# Substitutions in a nanobody against a PadR family regulator

The target is a PadR family transcriptional regulator from Thermoprotei: MSRAYRRLVRKLTVEVLWLYVAKVIADSGPMRAYDIRKAIEARFGFRPRAMTVYTVVYRMVREGLLQPVRVGDSTVYSLTELGRRELEAALEYLKRVVLGLSSGSGGPSP

The starting nanobody, numbered sequentially rather than by an antibody scheme: QVQLVETGGGLVQPGGSLRLSCTASGFTSSDYYGTWYRQAPGKQRELVAVISLSSGGTNYTDSVRGRFTISRDNTKNMVYLQMNSLKPEDTAVYYCNVSSSGSWGQGTQVTVSS

Predicted starting complex, target first:
Amino acid sequence: MSRAYRRLVRKLTVEVLWLYVAKVIADSGPMRAYDIRKAIEARFGFRPRAMTVYTVVYRMVREGLLQPVRVGDSTVYSLTELGRRELEAALEYLKRVVLGLSSGSGGPSP
Amino acid sequence: QVQLVETGGGLVQPGGSLRLSCTASGFTSSDYYGTWYRQAPGKQRELVAVISLSSGGTNYTDSVRGRFTISRDNTKNMVYLQMNSLKPEDTAVYYCNVSSSGSWGQGTQVTVSS
């Protein structure tokens, strides 16, 4: 694989990790940060570092995309209304990008 | 994988009660949380209640705290939502989930007449 291709993969996985965090929570309900990392690896086939996941989760809470929920002695993270809207918008944007890059001419644009 | 069936919805007057049931088939011991969500027309799906299936610890969104009670019966693979003092604002389709990947079920409609 070329360096350009490897850069694409990194940009679309680790550097936008919030998409994968939001997606696994959206599909599976509230999760501990540890379980988020496991779910990303199992579903998407890449293993982010634990500290990267914790950093991203912390930032998503600060940005209002996730909310912490205490359940017994554990904290789980739930997707907020804003977080759901942002995930949906991001996925729609990515669909348009893929369609535009795959089209011969005049394809959909963002 | 896990299949979820929600029941117990209906039409009730304000101040009434309903008990929702969630039957989970294919449920595994690795599933740790049962949840109820709701989605009103034109709104995003929101978390209503969560229970730890292992410890029984619970939490609720503020708008239902004190009126709704989530519970579980692990021997029957059931999660319940007892809804008391219902308000028109509680009108929504209610969905359950268990901590496993999968699609959402059809949900159960709760309508509180104005």

All structures and binding effects described here are computed predictions, not measurements.

## Candidate 1: S99N and S101G

Q: In the binder's CDR3 loop, Ser99 and Ser101 only graze target Ser28. What do S99N and S101G do?

A: Predicted affinity increases, and this becomes the running best. Asn99 hydrogen-bonds to the backbone of target Ser28 and Pro30, while the Gly101 backbone bonds to Ser28. Asparagine's amide probably helps anchor the loop.

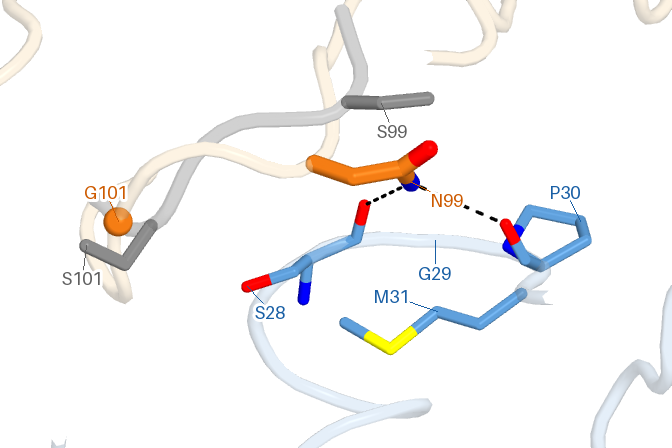
S99N and S101G, with old side chains gray, new ones orange, and target Ser28 through Met31 blue. The close-ups each come from a single predicted structure, whose polar contacts are dashed; only those that persist from model to model count as bonds in the text.

## Candidate 2: G101H and G102R

Q: Binder Gly101 bonds through its backbone to target Ser28, and Gly102 brushes target Asp27 and Ser28. How do G101H and G102R fare?

A: They are predicted to weaken binding greatly. His101 keeps the backbone bond, but Arg102 lies against target Arg43, suggesting repulsion between positive charges.

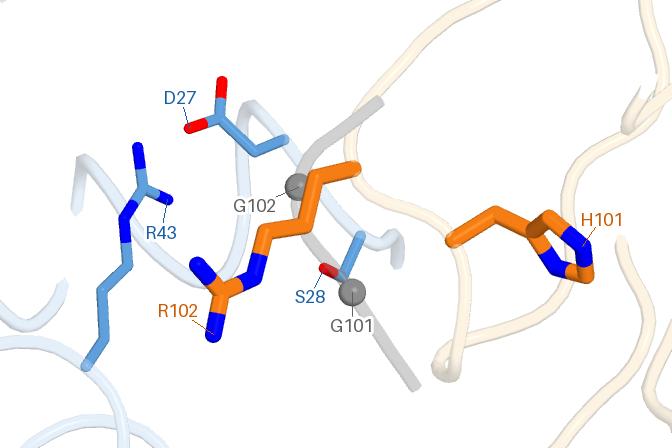
G101H and G102R beside target Asp27, Ser28 and Arg43.

## Candidate 3: Y32K and N59Y

Q: Binder Tyr32 in CDR1 has no lasting contact, while Asn59 in CDR2 touches target Val69 and bonds to the Arg70 backbone. What follows from Y32K and N59Y?

A: The pair is predicted to improve binding and is carried forward. Tyr59 loses the bond but rests on target Val69, a nonpolar partner that may suit its ring. Lys32 finds no stable partner, though binder Asp31 gains a salt bridge to target Arg32. Either substitution could be responsible.

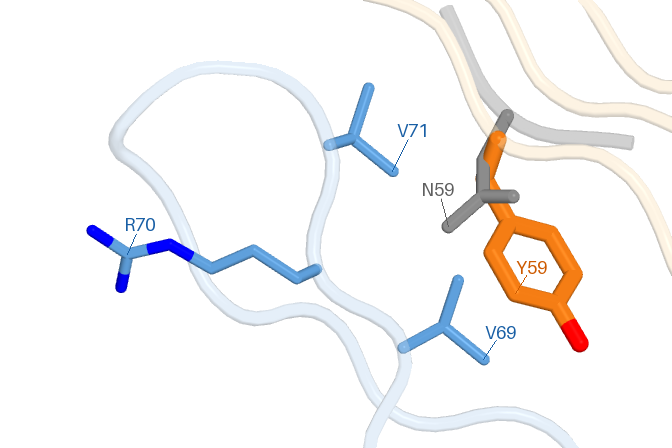
N59Y beside target Val69, Arg70 and Val71.

## Candidate 4: T35H and G102F

Q: Binder Thr35 in CDR1 sits against target Pro30, and Gly102 skims target Asp27. What happens with T35H and G102F?

A: Predicted affinity decreases sharply. His35 contacts target Gly29 and Pro30 and bonds to the Ser28 backbone, Phe102 touches little, and binder Asp31 loses its salt bridge. The added contacts do not explain the drop.

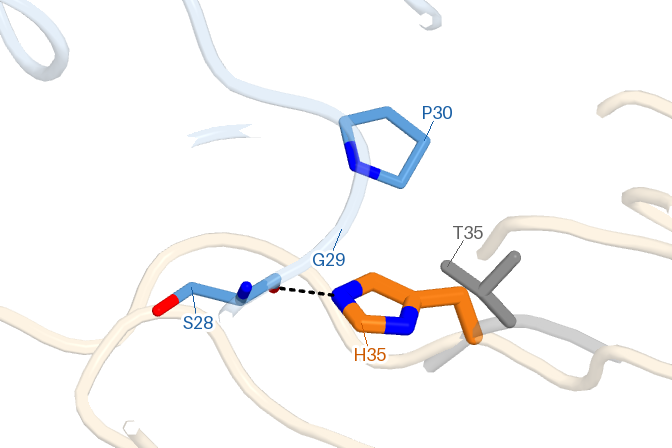
T35H with target Ser28, Gly29 and Pro30.

## Candidate 5: D31Q and N99F

Q: Binder Asp31 pairs with target Arg32, and Asn99 bonds to the backbone of target Ser28 and Pro30. What is the effect of D31Q and N99F?

A: This candidate is much less likely to bind, by the model. Gln31 loses the salt bridge, and Phe99 covers target Ser28 through Pro30 without hydrogen bonds. These losses apparently outweigh a new bridge from binder Lys32 to target Asp35.

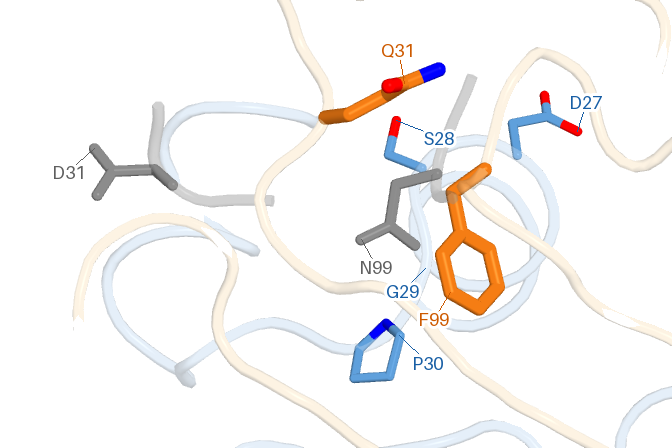
D31Q and N99F near target Asp27 through Pro30, with the old binder laid onto the new pose.

## Candidate 6: S52T and G101F

Q: In the running best, Ser52 in CDR2 grazes target Val71, and Gly101 now only brushes target Ser28. How do S52T and G101F compare?

A: They are predicted to impair binding. Thr52 stays peripheral, while Phe101 lies against target Val24, Ser28 and Ala39. The contacts offer no clear reason for the decline.

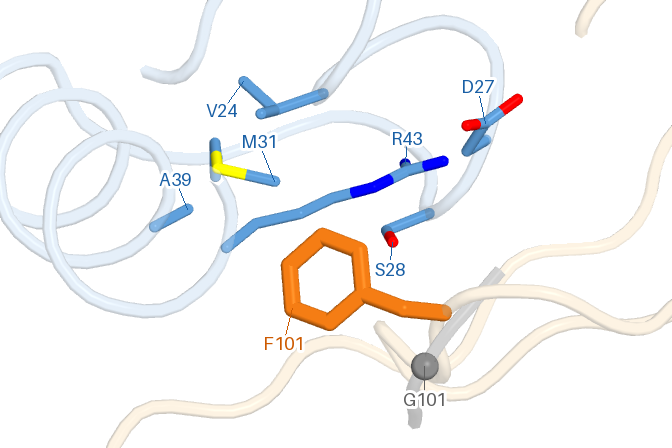
G101F among target residues including Val24, Ser28 and Ala39.

## Candidate 7: Y33L and N99F

Q: Binder Tyr33 in CDR1 rests on target Val71 and Val76, and Asn99 bonds to target Ser28 and Pro30. What comes of Y33L and N99F?

A: The pair is predicted to be very harmful. The binder cannot be placed reliably, so new contacts are unknown. Removing the ring and the amide may loosen both patches.

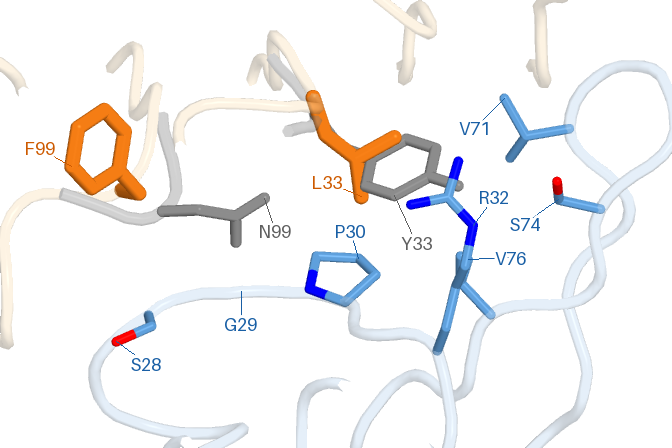
Y33L and N99F with target residues including Ser28, Pro30, Val71 and Val76.

## Candidate 8: N97Q and G102H

Q: Binder Asn97 in CDR3 bonds to the target Asp27 backbone and touches Ser28, while Gly102 skims Asp27. What do N97Q and G102H change?

A: They are predicted to be harmless, with no clear gain, so the running best stands. Gln97 bonds to the backbone of target Asp27 and Gly29, and His102 makes only glancing contact. Losing binder Asp31's bridge and an Asn99 backbone bond may offset the added bond.

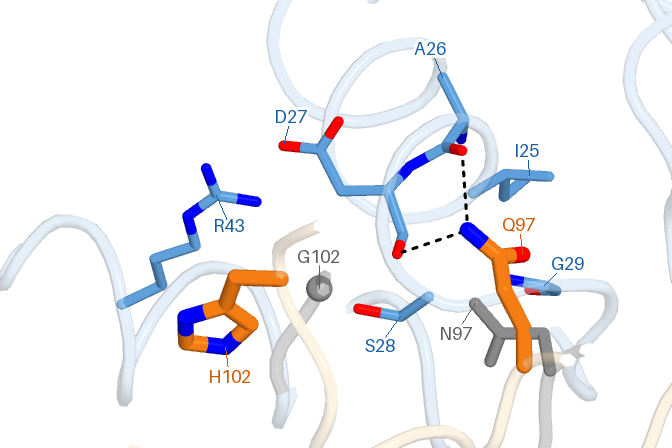
N97Q and G102H near target Ile25 through Gly29 and Arg43.

## Candidate 9: G101S and G102T

Q: Binder Gly101 and Gly102 lightly touch target Ser28 and Asp27, respectively. How do G101S and G102T fare?

A: They are predicted to strengthen binding and join the running best. Thr102 settles against target Arg43, and the Ser101 backbone bonds to target Ser28, although binder Asp31's bridge disappears. Neutral threonine plausibly meets the arginine without repulsion.

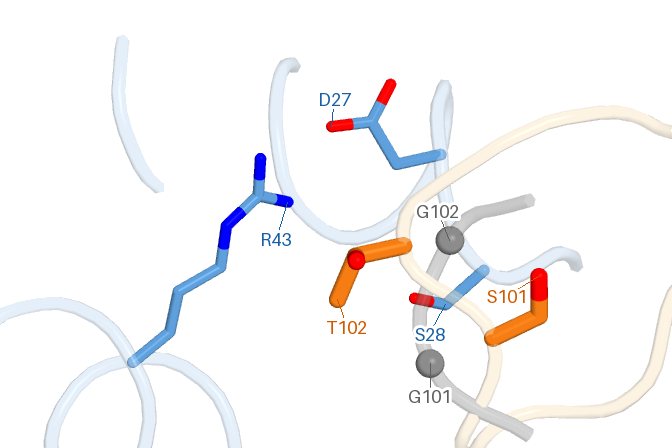
G101S and G102T beside target Asp27, Ser28 and Arg43.

## Candidate 10: T35V and Y59L

Q: Binder Thr35 contacts target Pro30, and Tyr59 contacts target Val69. What happens with T35V and Y59L?

A: Predicted affinity decreases steeply, and no trustworthy arrangement of the complex emerges. The threonine hydroxyl, the tyrosine ring or both may matter.

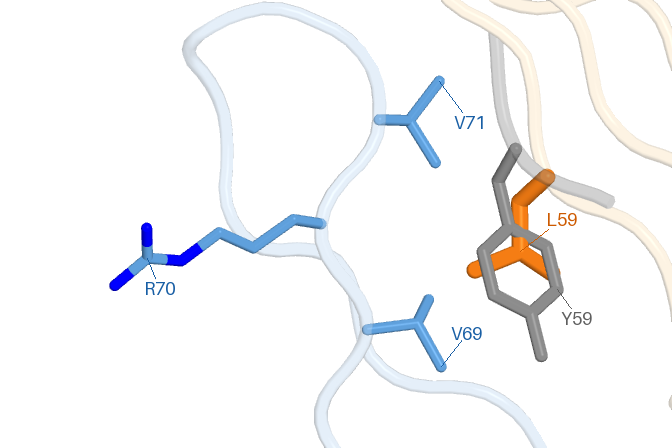
Y59L with target Val69, Arg70 and Val71.

## Candidate 11: N99G and T102G

Q: Binder Asn99 bonds to target Ser28 and Pro30, while Thr102 leans on target Arg43. What follows from N99G and T102G?

A: The substitutions are predicted to impair binding severely. Both glycines merely brush the target, and binder Ser101 loses its bond to Ser28. Without these side chains, the loop probably loses its grip.

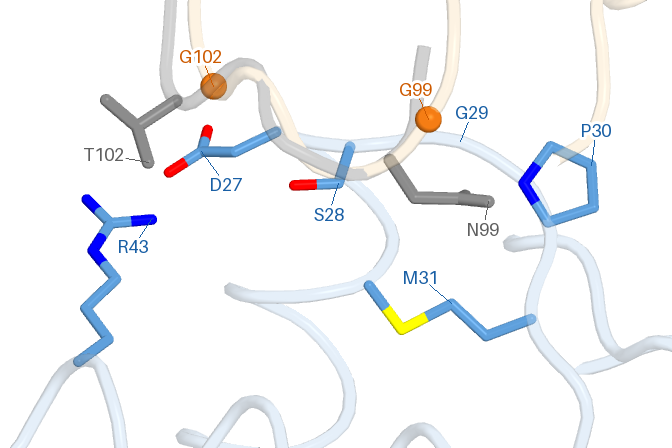
N99G and T102G near target Asp27 through Met31 and Arg43.

## Candidate 12: N97L and N99V

Q: Binder Asn97 and Asn99 bond to the target backbone at Asp27, Ser28 and Pro30. What do N97L and N99V do?

A: By the model, this candidate is far less likely to bind. Leu97 still rests on target Ser28 and Val99 grazes it, but the hydrogen bonds vanish. Nonpolar side chains cannot supply them, which likely explains the loss.

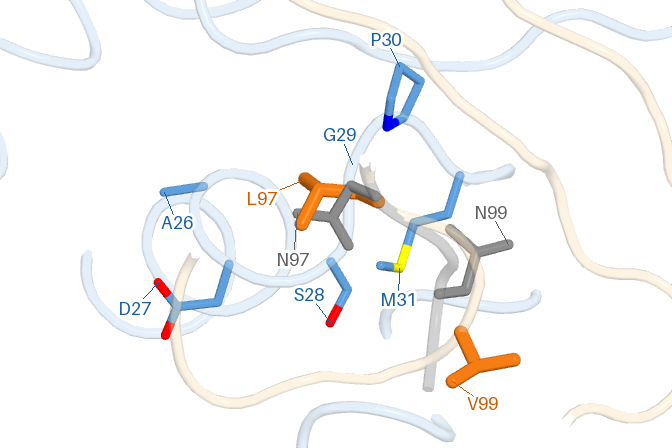
N97L and N99V along target Ala26 through Met31.

## Candidate 13: N99S and T102S

Q: With binder Asn99 bonded to target Ser28 and Pro30, and Thr102 against target Arg43, how do N99S and T102S compare?

A: They are predicted to weaken binding greatly. Neither serine keeps those interactions, though binder framework residue Gln44 gains contacts with target Arg84 and Glu88. Polarity alone seems insufficient without suitable reach and shape.

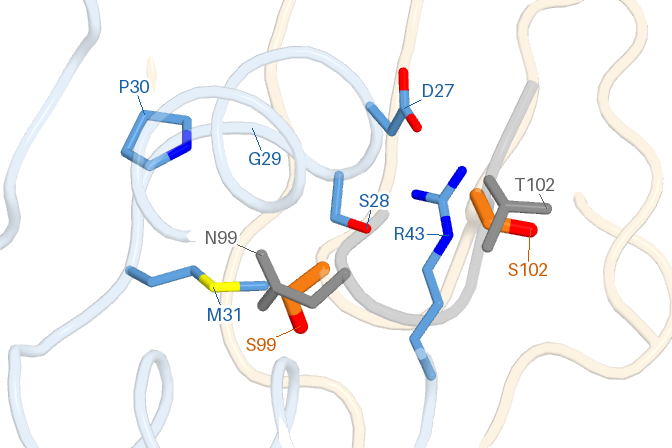
N99S and T102S near target Asp27 through Met31 and Arg43.

## Candidate 14: T35F and G57S

Q: Binder Thr35 rests on target Pro30, and Gly57 in CDR2 skims target Val71 and Gly72. What comes of T35F and G57S?

A: The pair is predicted to be harmful. Phe35 spreads over target Ser28 through Pro30 and Ser57 meets target Val71, but binder Asn97 loses its contacts and Asn99 a backbone bond. The bulky ring may displace CDR3.

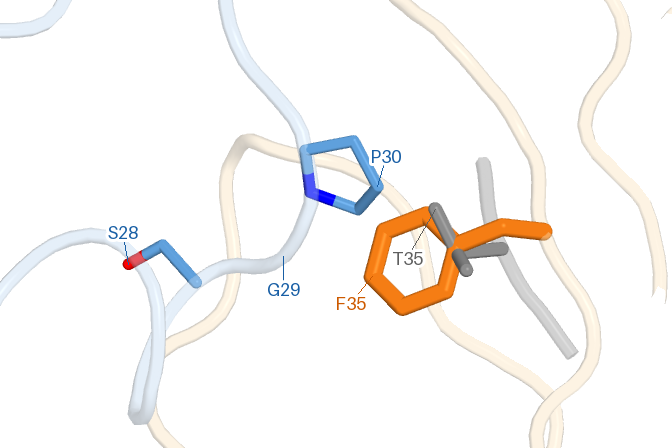
T35F beside target Ser28, Gly29 and Pro30.

## Candidate 15: V50P and Y59A

Q: In the binder's CDR2, Val50 and Tyr59 lie against target Val71 and Val69, respectively. What is the effect of V50P and Y59A?

A: Predicted affinity decreases. Pro50 still contacts Val71, but Ala59 hardly reaches Val69. Lost nonpolar contact is a likely cause, though proline may also strain the backbone.

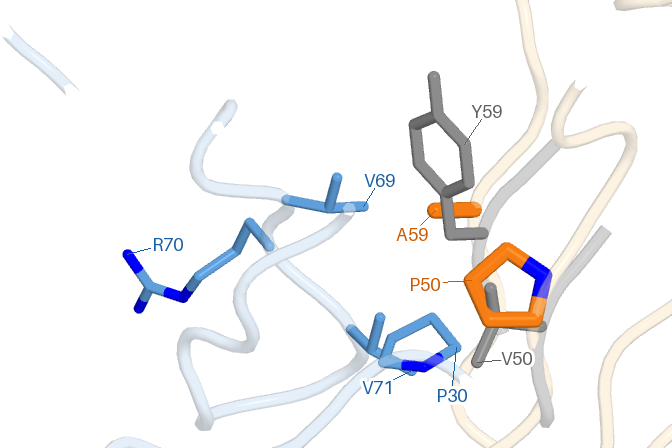
V50P and Y59A with target Pro30 and Val69 through Val71.

## Candidate 16: T58I and N99Q

Q: Binder Thr58 in CDR2 brushes target Arg70 through Gly72, and Asn99 bonds to target Ser28 and Pro30. How do T58I and N99Q fare?

A: They are predicted to weaken binding. Ile58 remains peripheral. Gln99 keeps its own backbone bond to Ser28, but its side chain turns to target Met31 and Asp35, and binder Lys32 nears the like-charged target Lys38. The longer amide may overshoot the backbone that asparagine reaches.

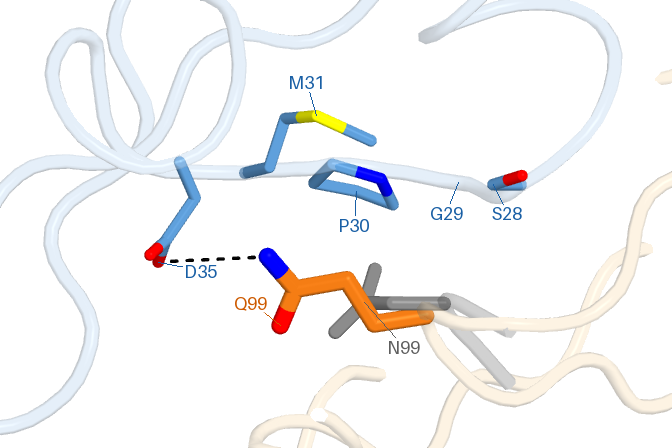
N99Q near target Ser28 through Met31 and Asp35.

## What this target wants from a binder

The overall best is candidate 9, predicted to bind far more strongly than the start. It carries Y32K, N59Y, S99N and G102T, with position 101 back to serine.

Its sequence: QVQLVETGGGLVQPGGSLRLSCTASGFTSSDKYGTWYRQAPGKQRELVAVISLSSGGTYYTDSVRGRFTISRDNTKNMVYLQMNSLKPEDTAVYYCNVNSSTSWGQGTQVTVSS

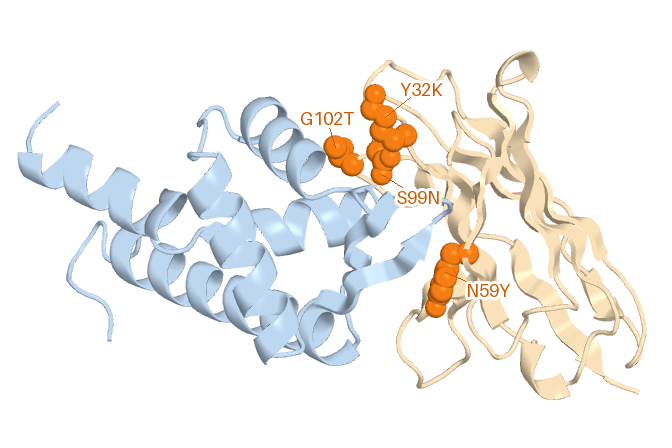
The final complex, with the target pale blue, the binder pale orange, and side chains that differ from the start as orange spheres.

The predictions favor CDR3 amides that hydrogen-bond to the target backbone from Asp27 to Pro30: asparagine at binder position 99, and asparagine or possibly glutamine at 97. Nearby, they favor a small residue at 101 bonding through its backbone to target Ser28, neutral Thr102 against target Arg43, and Thr35 against target Pro30.

On the target's nonpolar strand residues Val69, Val71 and Val76, they favor aromatic or hydrophobic cover from binder Tyr33, Val50 and Tyr59. Binder Asp31's salt bridge appears dispensable.

They disfavor replacing binder Asn99, placing rings at 35 or 101, removing those at 33 or 59, and bringing positive charge near target Arg43. Because substitutions come in pairs, these preferences for individual positions remain inferences.